Side-chain edits in an antibody Fv modelled against arsenate reductase

The target is a glutaredoxin-dependent arsenate reductase from Gammaproteobacteria. The site is an acidic surface formed by its C-terminal helix, adjacent strands and a neighbouring helix and loop. All structures and outcomes here reflect a computational prediction of the interface rather than laboratory measurement.

Target sequence: MKIYFNPNCSKCRHAVAQLDENGTEYEVVRYLEDPISPAEVSDLIDMLADPLEDLVRKDQHFRDLGLVASDYLTKEAVVSLLSTHPKLMQRPIIVRDGVAAIARTPEKVEELAS

Starting Fv: VH: QVQLQESGGGLVNLGGSMTLSCVASGFTSFSSAMSWVRQTPEKTLELVAAIENNDGETYYPDTLKGRVTISRDNAKKTLYLQMSSLNFEDTALYYCARPLVFPLPFAYWGQGTTVTVSS VL: DIELTQSPPSLPVSLGDQVSISCRSSQSVLRSEGSSFLHWYLQKPGQSPKLVIYKVKNRFSGVPDRFSGSGSGTDFTLKISRVAAEDLGLYFCSQTVQYPWTFGSGTKLEIK

Co-folded model of the target and the binder:
């Protein structure tokens, strides 16, 4: 099991705390310190259970860059964006047994941990 | 490690009722989406009922609506299927099943429990 | 409901053969642009179904790389490059794009 993790994200910290409490083993991927390749982003998208557009954060940073949400509905567009702007990737992402999901709730973490 | 085990099948009279159970073990929790899937004697697979994680929404095919009920007891890690007004088309092997993560396909299946409807 | 039609219904083979199984959906199996929720199961005799491929081409954990999936639109294919004895059984495609989730008509892979 891998978790794509940002230490400044409360959802990431809660997910790790939940995994630790349950005794689940996992590897932390610090994708903001060690940037993930376009190929790795492409693999995440292929494994993703969630809608593709949910992988892109549409926060103030997204708006400050002048981006438009309707431009990021294809795999190629999302790979390009997240490879160059990794802070816009939604987190945490848990990968287990070749499956990836955005794990922002205790319930989603439980689904992936079991 | 992880296991799903169905029980409660058997012979039942036409128009009768029964409740199937599925006990989960080896999972860290029991709040995930769960389903009942049946396999007919012709080997056709059919979704019978589904219950989504935590919001509790349920789904029933139109042909079964009103005579089947899916429910669960999280403390017992047990999924239930209540069936009534049973007919010959309900004769099947009934599996409980769980996706790895919704809405991906079923990664975990039990061994099944057989329901046979007789006159 | 989304109907899934498989062909052939029976596929006699020799071990080591390359085989292909077809699945056609009656309508789109897209959940989002470029994301088809079309999957493959194998049911060995006397066993419950086991997941092989999910989302067209992703091999589930423990599935050998001789299994591959492809397709787009409404036409999908499961390929086995070198059939082994443990690959024999009943193959189902399935969709999880809308309720009811449905299963294909089945393809029996068996020895000649």

Numbering is sequential along each chain. Binder residues are marked VH or VL, and the rest belong to the target. Initially, VH faces Glu107, Glu110 and Glu111 and sets CDR-H3 against Ala49 and Val99, while CDR-L2 hydrogen bonds to the backbone around Asp46. Each variant is compared with the reference, the best design so far.

The first variant changes VL Ser32 to Asp in CDR-L1, where the serine grazes Pro51, Leu52 and Glu53. It should bind about as well as the reference and is not kept. The aspartate rests against Pro51, which offers its charge no partner.

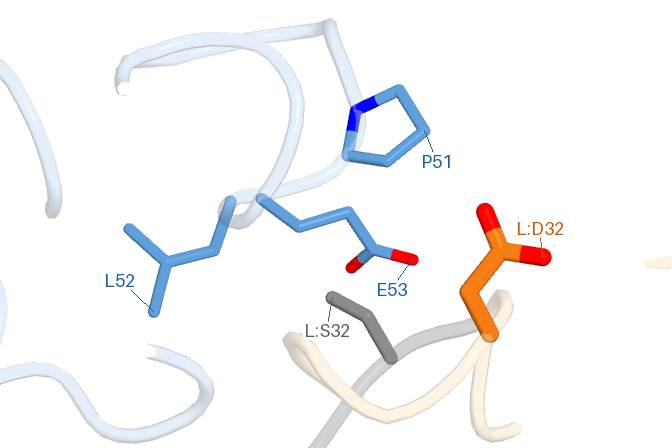
VL Ser32 to Asp near Pro51, Leu52 and Glu53, with the old side chain gray, the new one orange and target residues blue. Only one of the repeated predictions is pictured each time, with dashes for its possible hydrogen bonds; the text goes by what most predictions agree on, which may be fewer bonds.

The next variant pairs VH Phe27 to Leu in CDR-H1 with VH Asn53 to Glu in CDR-H2. The old residues lightly contact Ser114 and Glu111, respectively. Engagement with the target will likely be severely impaired, and no reliable pose emerges. Repulsion between the new glutamate and the acidic helix is plausible, although losing the aromatic ring may also matter.

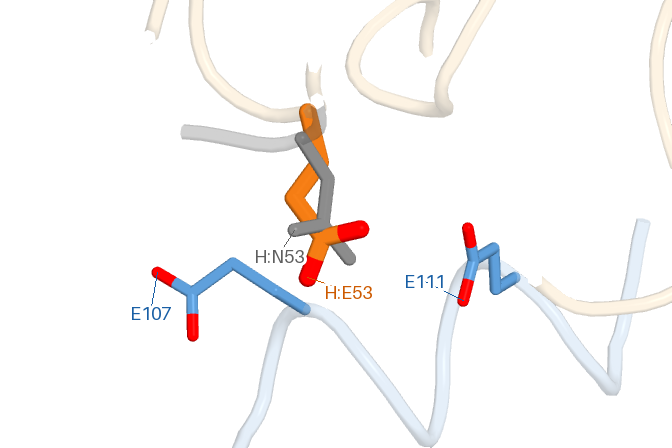
VH Asn53 to Glu, with target Glu107 and Glu111.

VH Tyr108 to Leu replaces a CDR-H3 residue that only brushes Ser114. The edit is predicted to reduce affinity. Leucine makes no steady contact, and VH Arg98 loses its hydrogen bond to the Glu111 backbone, suggesting that the tyrosine helps position that arginine.

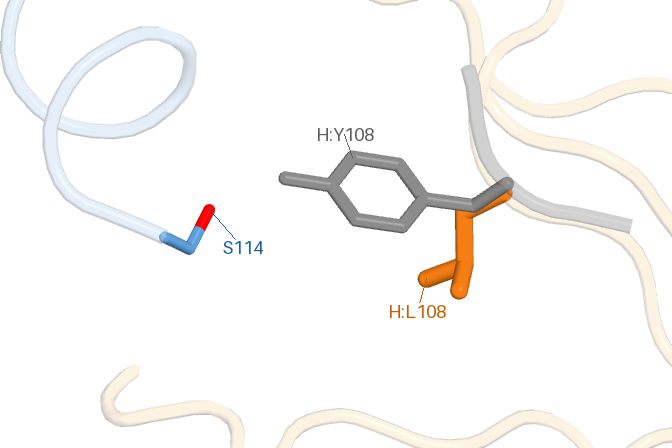
VH Tyr108 to Leu, with target Ser114.

VH Ser29 to Tyr alters a CDR-H1 residue that sits against Glu110 and hydrogen bonds to it. Here, modelled binding gets worse. The tyrosine finds no lasting partner. VH Thr28 and VH Ser31 take up contact with Glu110, but VH Ser32 and VH Arg98 lose their hold on Glu111. The ring is probably too bulky for the close approach that serine allows.

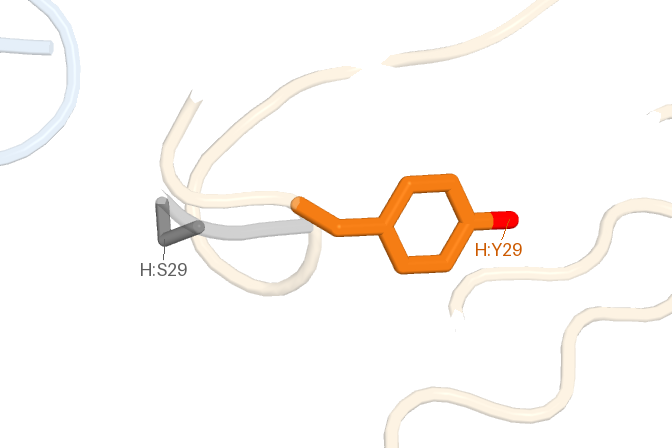
VH Ser29 to Tyr, with the old binder laid onto the new pose and no target residue close enough to be drawn.

Another variant combines VH Ser31 to Thr, at the fringe of Glu110, with VH Leu100 to Thr, where the CDR-H3 leucine leans on Val99. It should bind more tightly, and it becomes the reference. VH Thr31 hydrogen bonds to Glu110, while VH Thr100 only skims Val99 and Glu111. The added bond may outweigh the lost packing, but the effects of the edits cannot be separated.

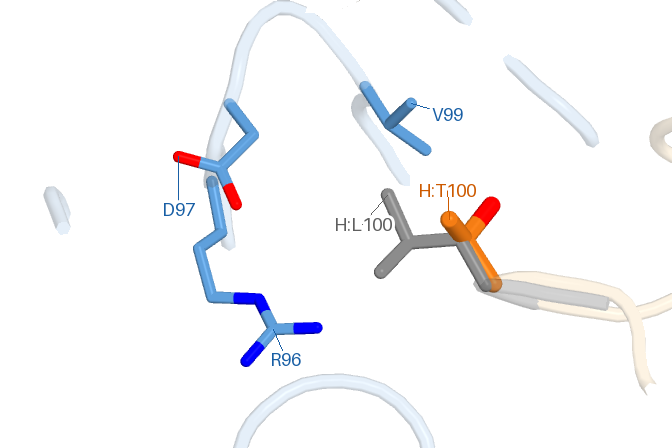
VH Leu100 to Thr, with target Arg96, Asp97 and Val99.

VH Pro103 to His and VL Glu33 to Lys together replace a CDR-H3 contact with Ala49 and a CDR-L1 contact with Thr74. Engagement will likely be greatly weakened, and the complex has no dependable pose. Removing the proline may disturb the shape of CDR-H3, though the charge reversal could equally be responsible.

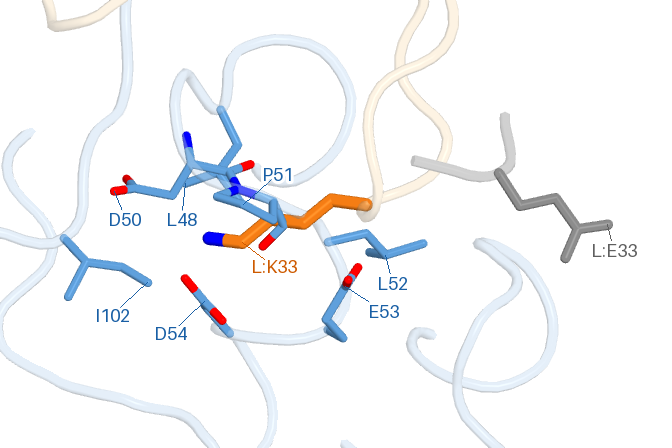
VL Glu33 to Lys laid onto the earlier design's pose, with target residues including Asp50, Glu53 and Asp54.

VL Arg31 to Tyr is tested with VL Glu33 to Pro. The arginine has no steady partner, and the glutamate lies against Thr74. The pair is predicted to preserve affinity and is not carried forward. The tyrosine meets Pro51, the proline meets Leu73, and VH Asn53 gains a hydrogen bond to Glu111. These contacts do not explain the lack of improvement.

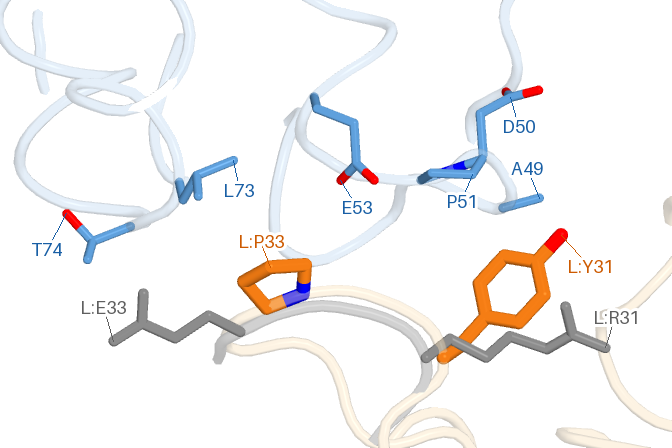
VL Arg31 to Tyr and VL Glu33 to Pro, with target residues including Pro51, Leu73 and Thr74.

VL Arg31 to Tyr then appears with VL Leu30 to Gln. Neither original residue contacts the target consistently. In this case, computed binding declines. The tyrosine again reaches Pro51 and the glutamine stays unengaged, while VH Asn54 loses its hydrogen bond to Glu107. The leucine may support the CDR-L1 fold, though its edit is not tested alone.

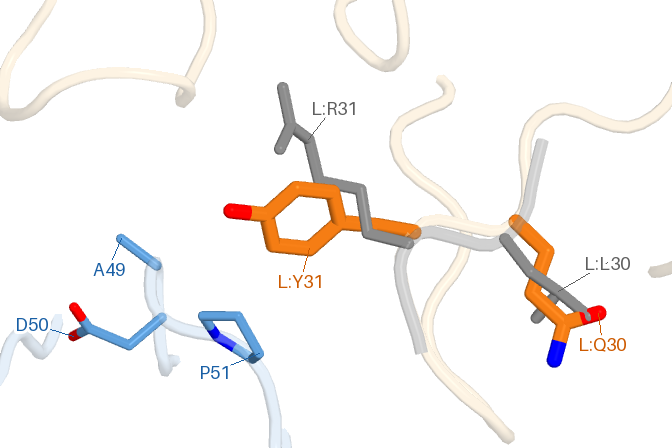
VL Leu30 to Gln and VL Arg31 to Tyr, with target Ala49, Asp50 and Pro51.

The next variant combines VL Ser32 to Ala with VL Tyr54 to Ala. In the current reference, the serine hydrogen bonds to the Leu52 backbone, and the framework tyrosine covers Val99 and bonds to the Gly98 backbone. The variant should bind much as the reference does and is not adopted. Both bonds disappear, leaving only slight contact with Val99. Possibly in compensation, VH Asn53 bonds to Glu111 and VL Glu33 settles against Pro51 and Leu52.

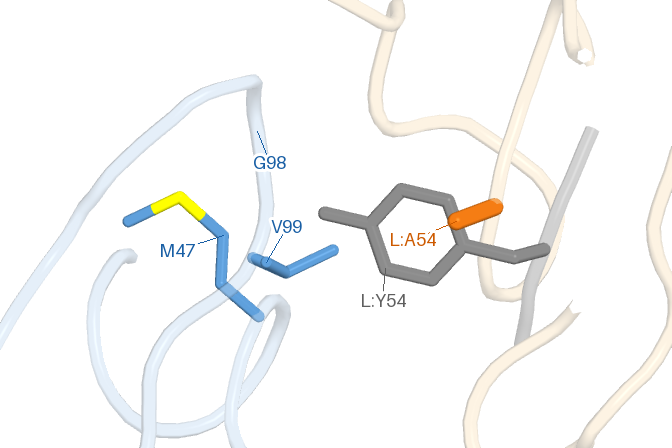
VL Tyr54 to Ala, with target Met47, Gly98 and Val99.

VH Arg98 to Phe replaces the CDR-H3 residue that hydrogen bonds to the Glu111 backbone. Engagement will likely be heavily impaired, and the prediction yields no credible pose. Phenylalanine has neither a hydrogen-bond donor nor a positive charge, both of which probably suit the exposed carbonyls at the end of this acidic helix.

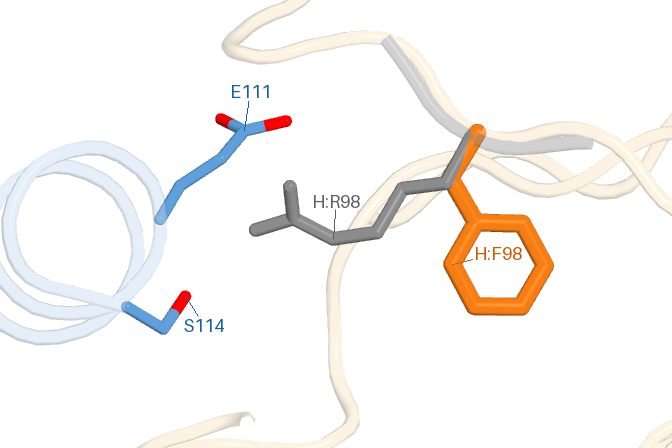
VH Arg98 to Phe laid onto the earlier design's pose, with target Glu111 and Ser114.

VH Thr100 to Asn changes a residue in light contact with Val99 and Glu111. The edit is predicted to lower affinity. Asparagine brushes those residues as well as Asp97 and Leu112 without gripping any, and VH Asn54 loses contact with Glu107. The short amide may be buried at a cost that no new hydrogen bond repays.

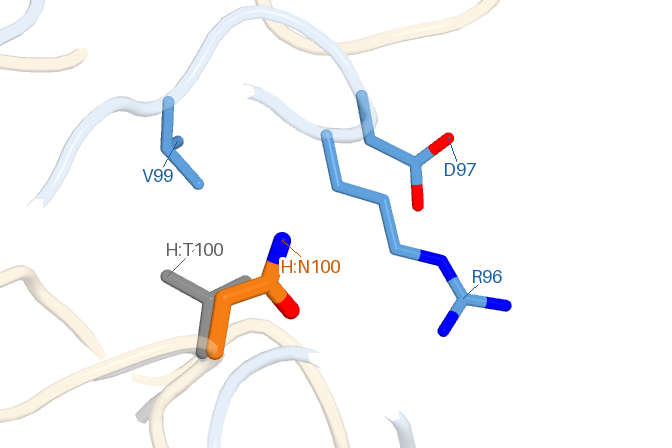
VH Thr100 to Asn, with target Arg96, Asp97 and Val99.

VH Thr100 to Arg replaces the same loosely engaged threonine. Modelled binding improves, and this variant becomes the reference. The arginine forms a salt bridge with Asp97, lies along Val99 and Leu112, and hydrogen bonds to the backbone of Glu111, Leu112 and Ser114. Its length and charge apparently let it reach partners that leucine, threonine and asparagine cannot, outweighing the nearby positive charge of Arg96. Elsewhere, VL Tyr54 gains contact with Met47 and VL Asn58 closes on Asp46.

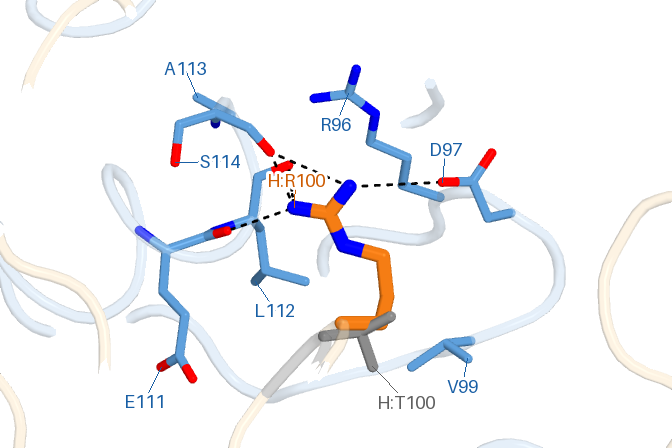
VH Thr100 to Arg, with target residues including Arg96, Asp97, Val99, Glu111, Leu112 and Ser114.

VL Ser32 to Phe is combined with VL Glu33 to Pro. At this stage the serine touches Pro51, and the glutamate grazes Leu73 and Thr74. The variant should bind more strongly, and both edits are carried forward. The phenylalanine lies across Asp50 and Pro51, while the proline sits at the edge of Leu52, Glu53 and Leu73. An aromatic ring plausibly covers Pro51 better than serine, aspartate or alanine does, and the proline removes a negative charge near an acidic patch, but neither edit is isolated.

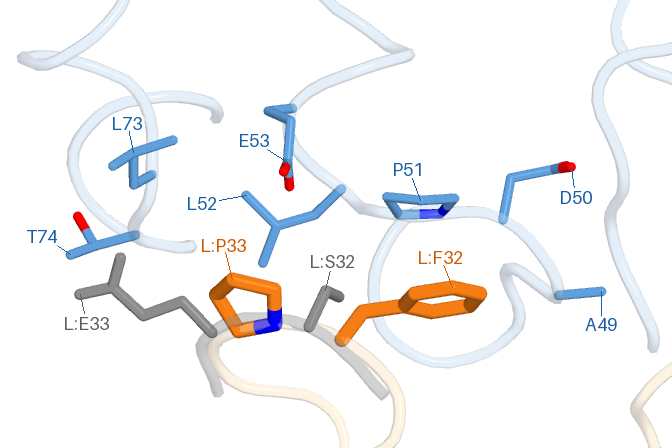
VL Ser32 to Phe and VL Glu33 to Pro, with target residues including Asp50, Pro51, Glu53 and Leu73.

VH Thr28 to Lys is paired with VH Phe102 to Tyr. The threonine hydrogen bonds to Glu110, and the phenylalanine bonds to Glu111 through its own backbone. Engagement will likely be unchanged, so the reference stands. The lysine bonds to the Asn22 backbone instead, apparently an even exchange. The tyrosine keeps the Glu111 bond, which does not involve the ring.

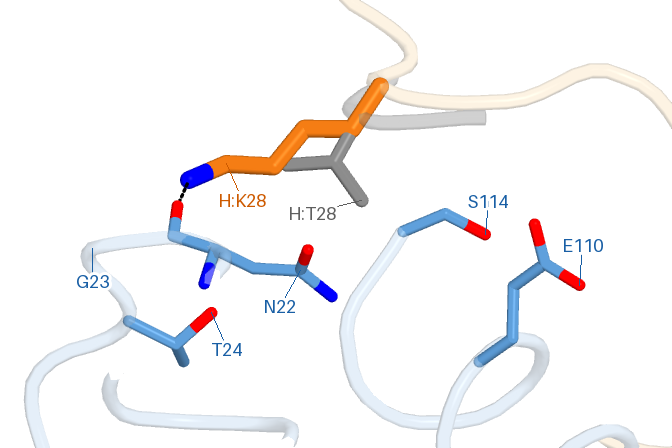
VH Thr28 to Lys, with target residues including Asn22, Glu110 and Ser114.

VH Asn53 to Lys is combined with VH Arg98 to His. The asparagine is marginally in contact with Glu111, while the arginine bonds to Ser114 and the Glu111 backbone. The pair is predicted to reduce affinity sharply. Neither new residue holds a steady contact. Histidine is shorter than arginine and mostly uncharged, so the result fits the predicted loss with phenylalanine at VH 98, although the lysine may contribute.

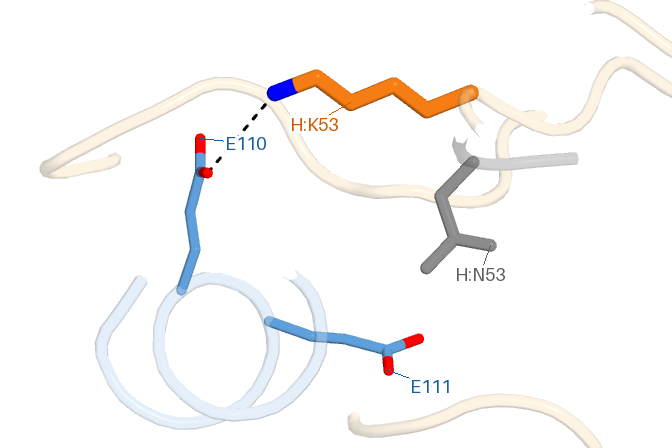
VH Asn53 to Lys, with target Glu110 and Glu111.

The best design carries VH Ser31 to Thr, VH Leu100 to Arg, VL Ser32 to Phe and VL Glu33 to Pro. It has a confidently modelled interface and is predicted to bind far better than the starting Fv.

Final Fv: VH: QVQLQESGGGLVNLGGSMTLSCVASGFTSFTSAMSWVRQTPEKTLELVAAIENNDGETYYPDTLKGRVTISRDNAKKTLYLQMSSLNFEDTALYYCARPRVFPLPFAYWGQGTTVTVSS VL: DIELTQSPPSLPVSLGDQVSISCRSSQSVLRFPGSSFLHWYLQKPGQSPKLVIYKVKNRFSGVPDRFSGSGSGTDFTLKISRVAAEDLGLYFCSQTVQYPWTFGSGTKLEIK

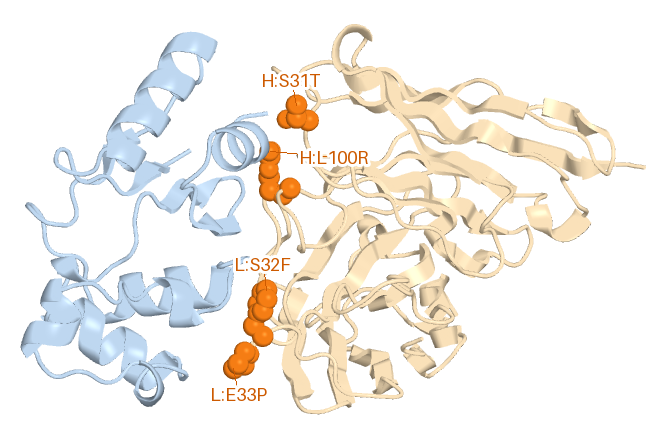
The final complex, with the target pale blue, the binder pale orange and side chains that differ from the start as orange spheres.

The predictions favor long, positive hydrogen-bond donors at the target's C-terminal end: arginine at VH 98 for the Glu111 backbone and Ser114, and at VH 100 for Asp97 and the terminal backbone. They favor small hydroxyl side chains facing Glu110, especially VH Ser29, and an aromatic residue at VH 108. Phenylalanine at VL 32 over Pro51 is favored in combination with proline at VL 33.

The modelled interface also rests on nonpolar contacts from VH Val101 with Leu112, and from VH Pro103 and VH Leu104 around Ala49 and Val99. VL Lys55, VL Lys57 and VL Asn58 engage Asp46 and the surrounding backbone, though they are never varied.

The predictions disfavor replacing VH Arg98, adding bulk at VH 29, and placing asparagine at VH 100 or leucine at VH 108. Paired edits also suggest caution over charged residues at VH 53, lysine at VL 33, and the loss of VH Phe27, VH Pro103 or VL Leu30. Added positive charge appears to help where it reaches specific partners, and the acidity of the site alone does not guarantee a predicted gain.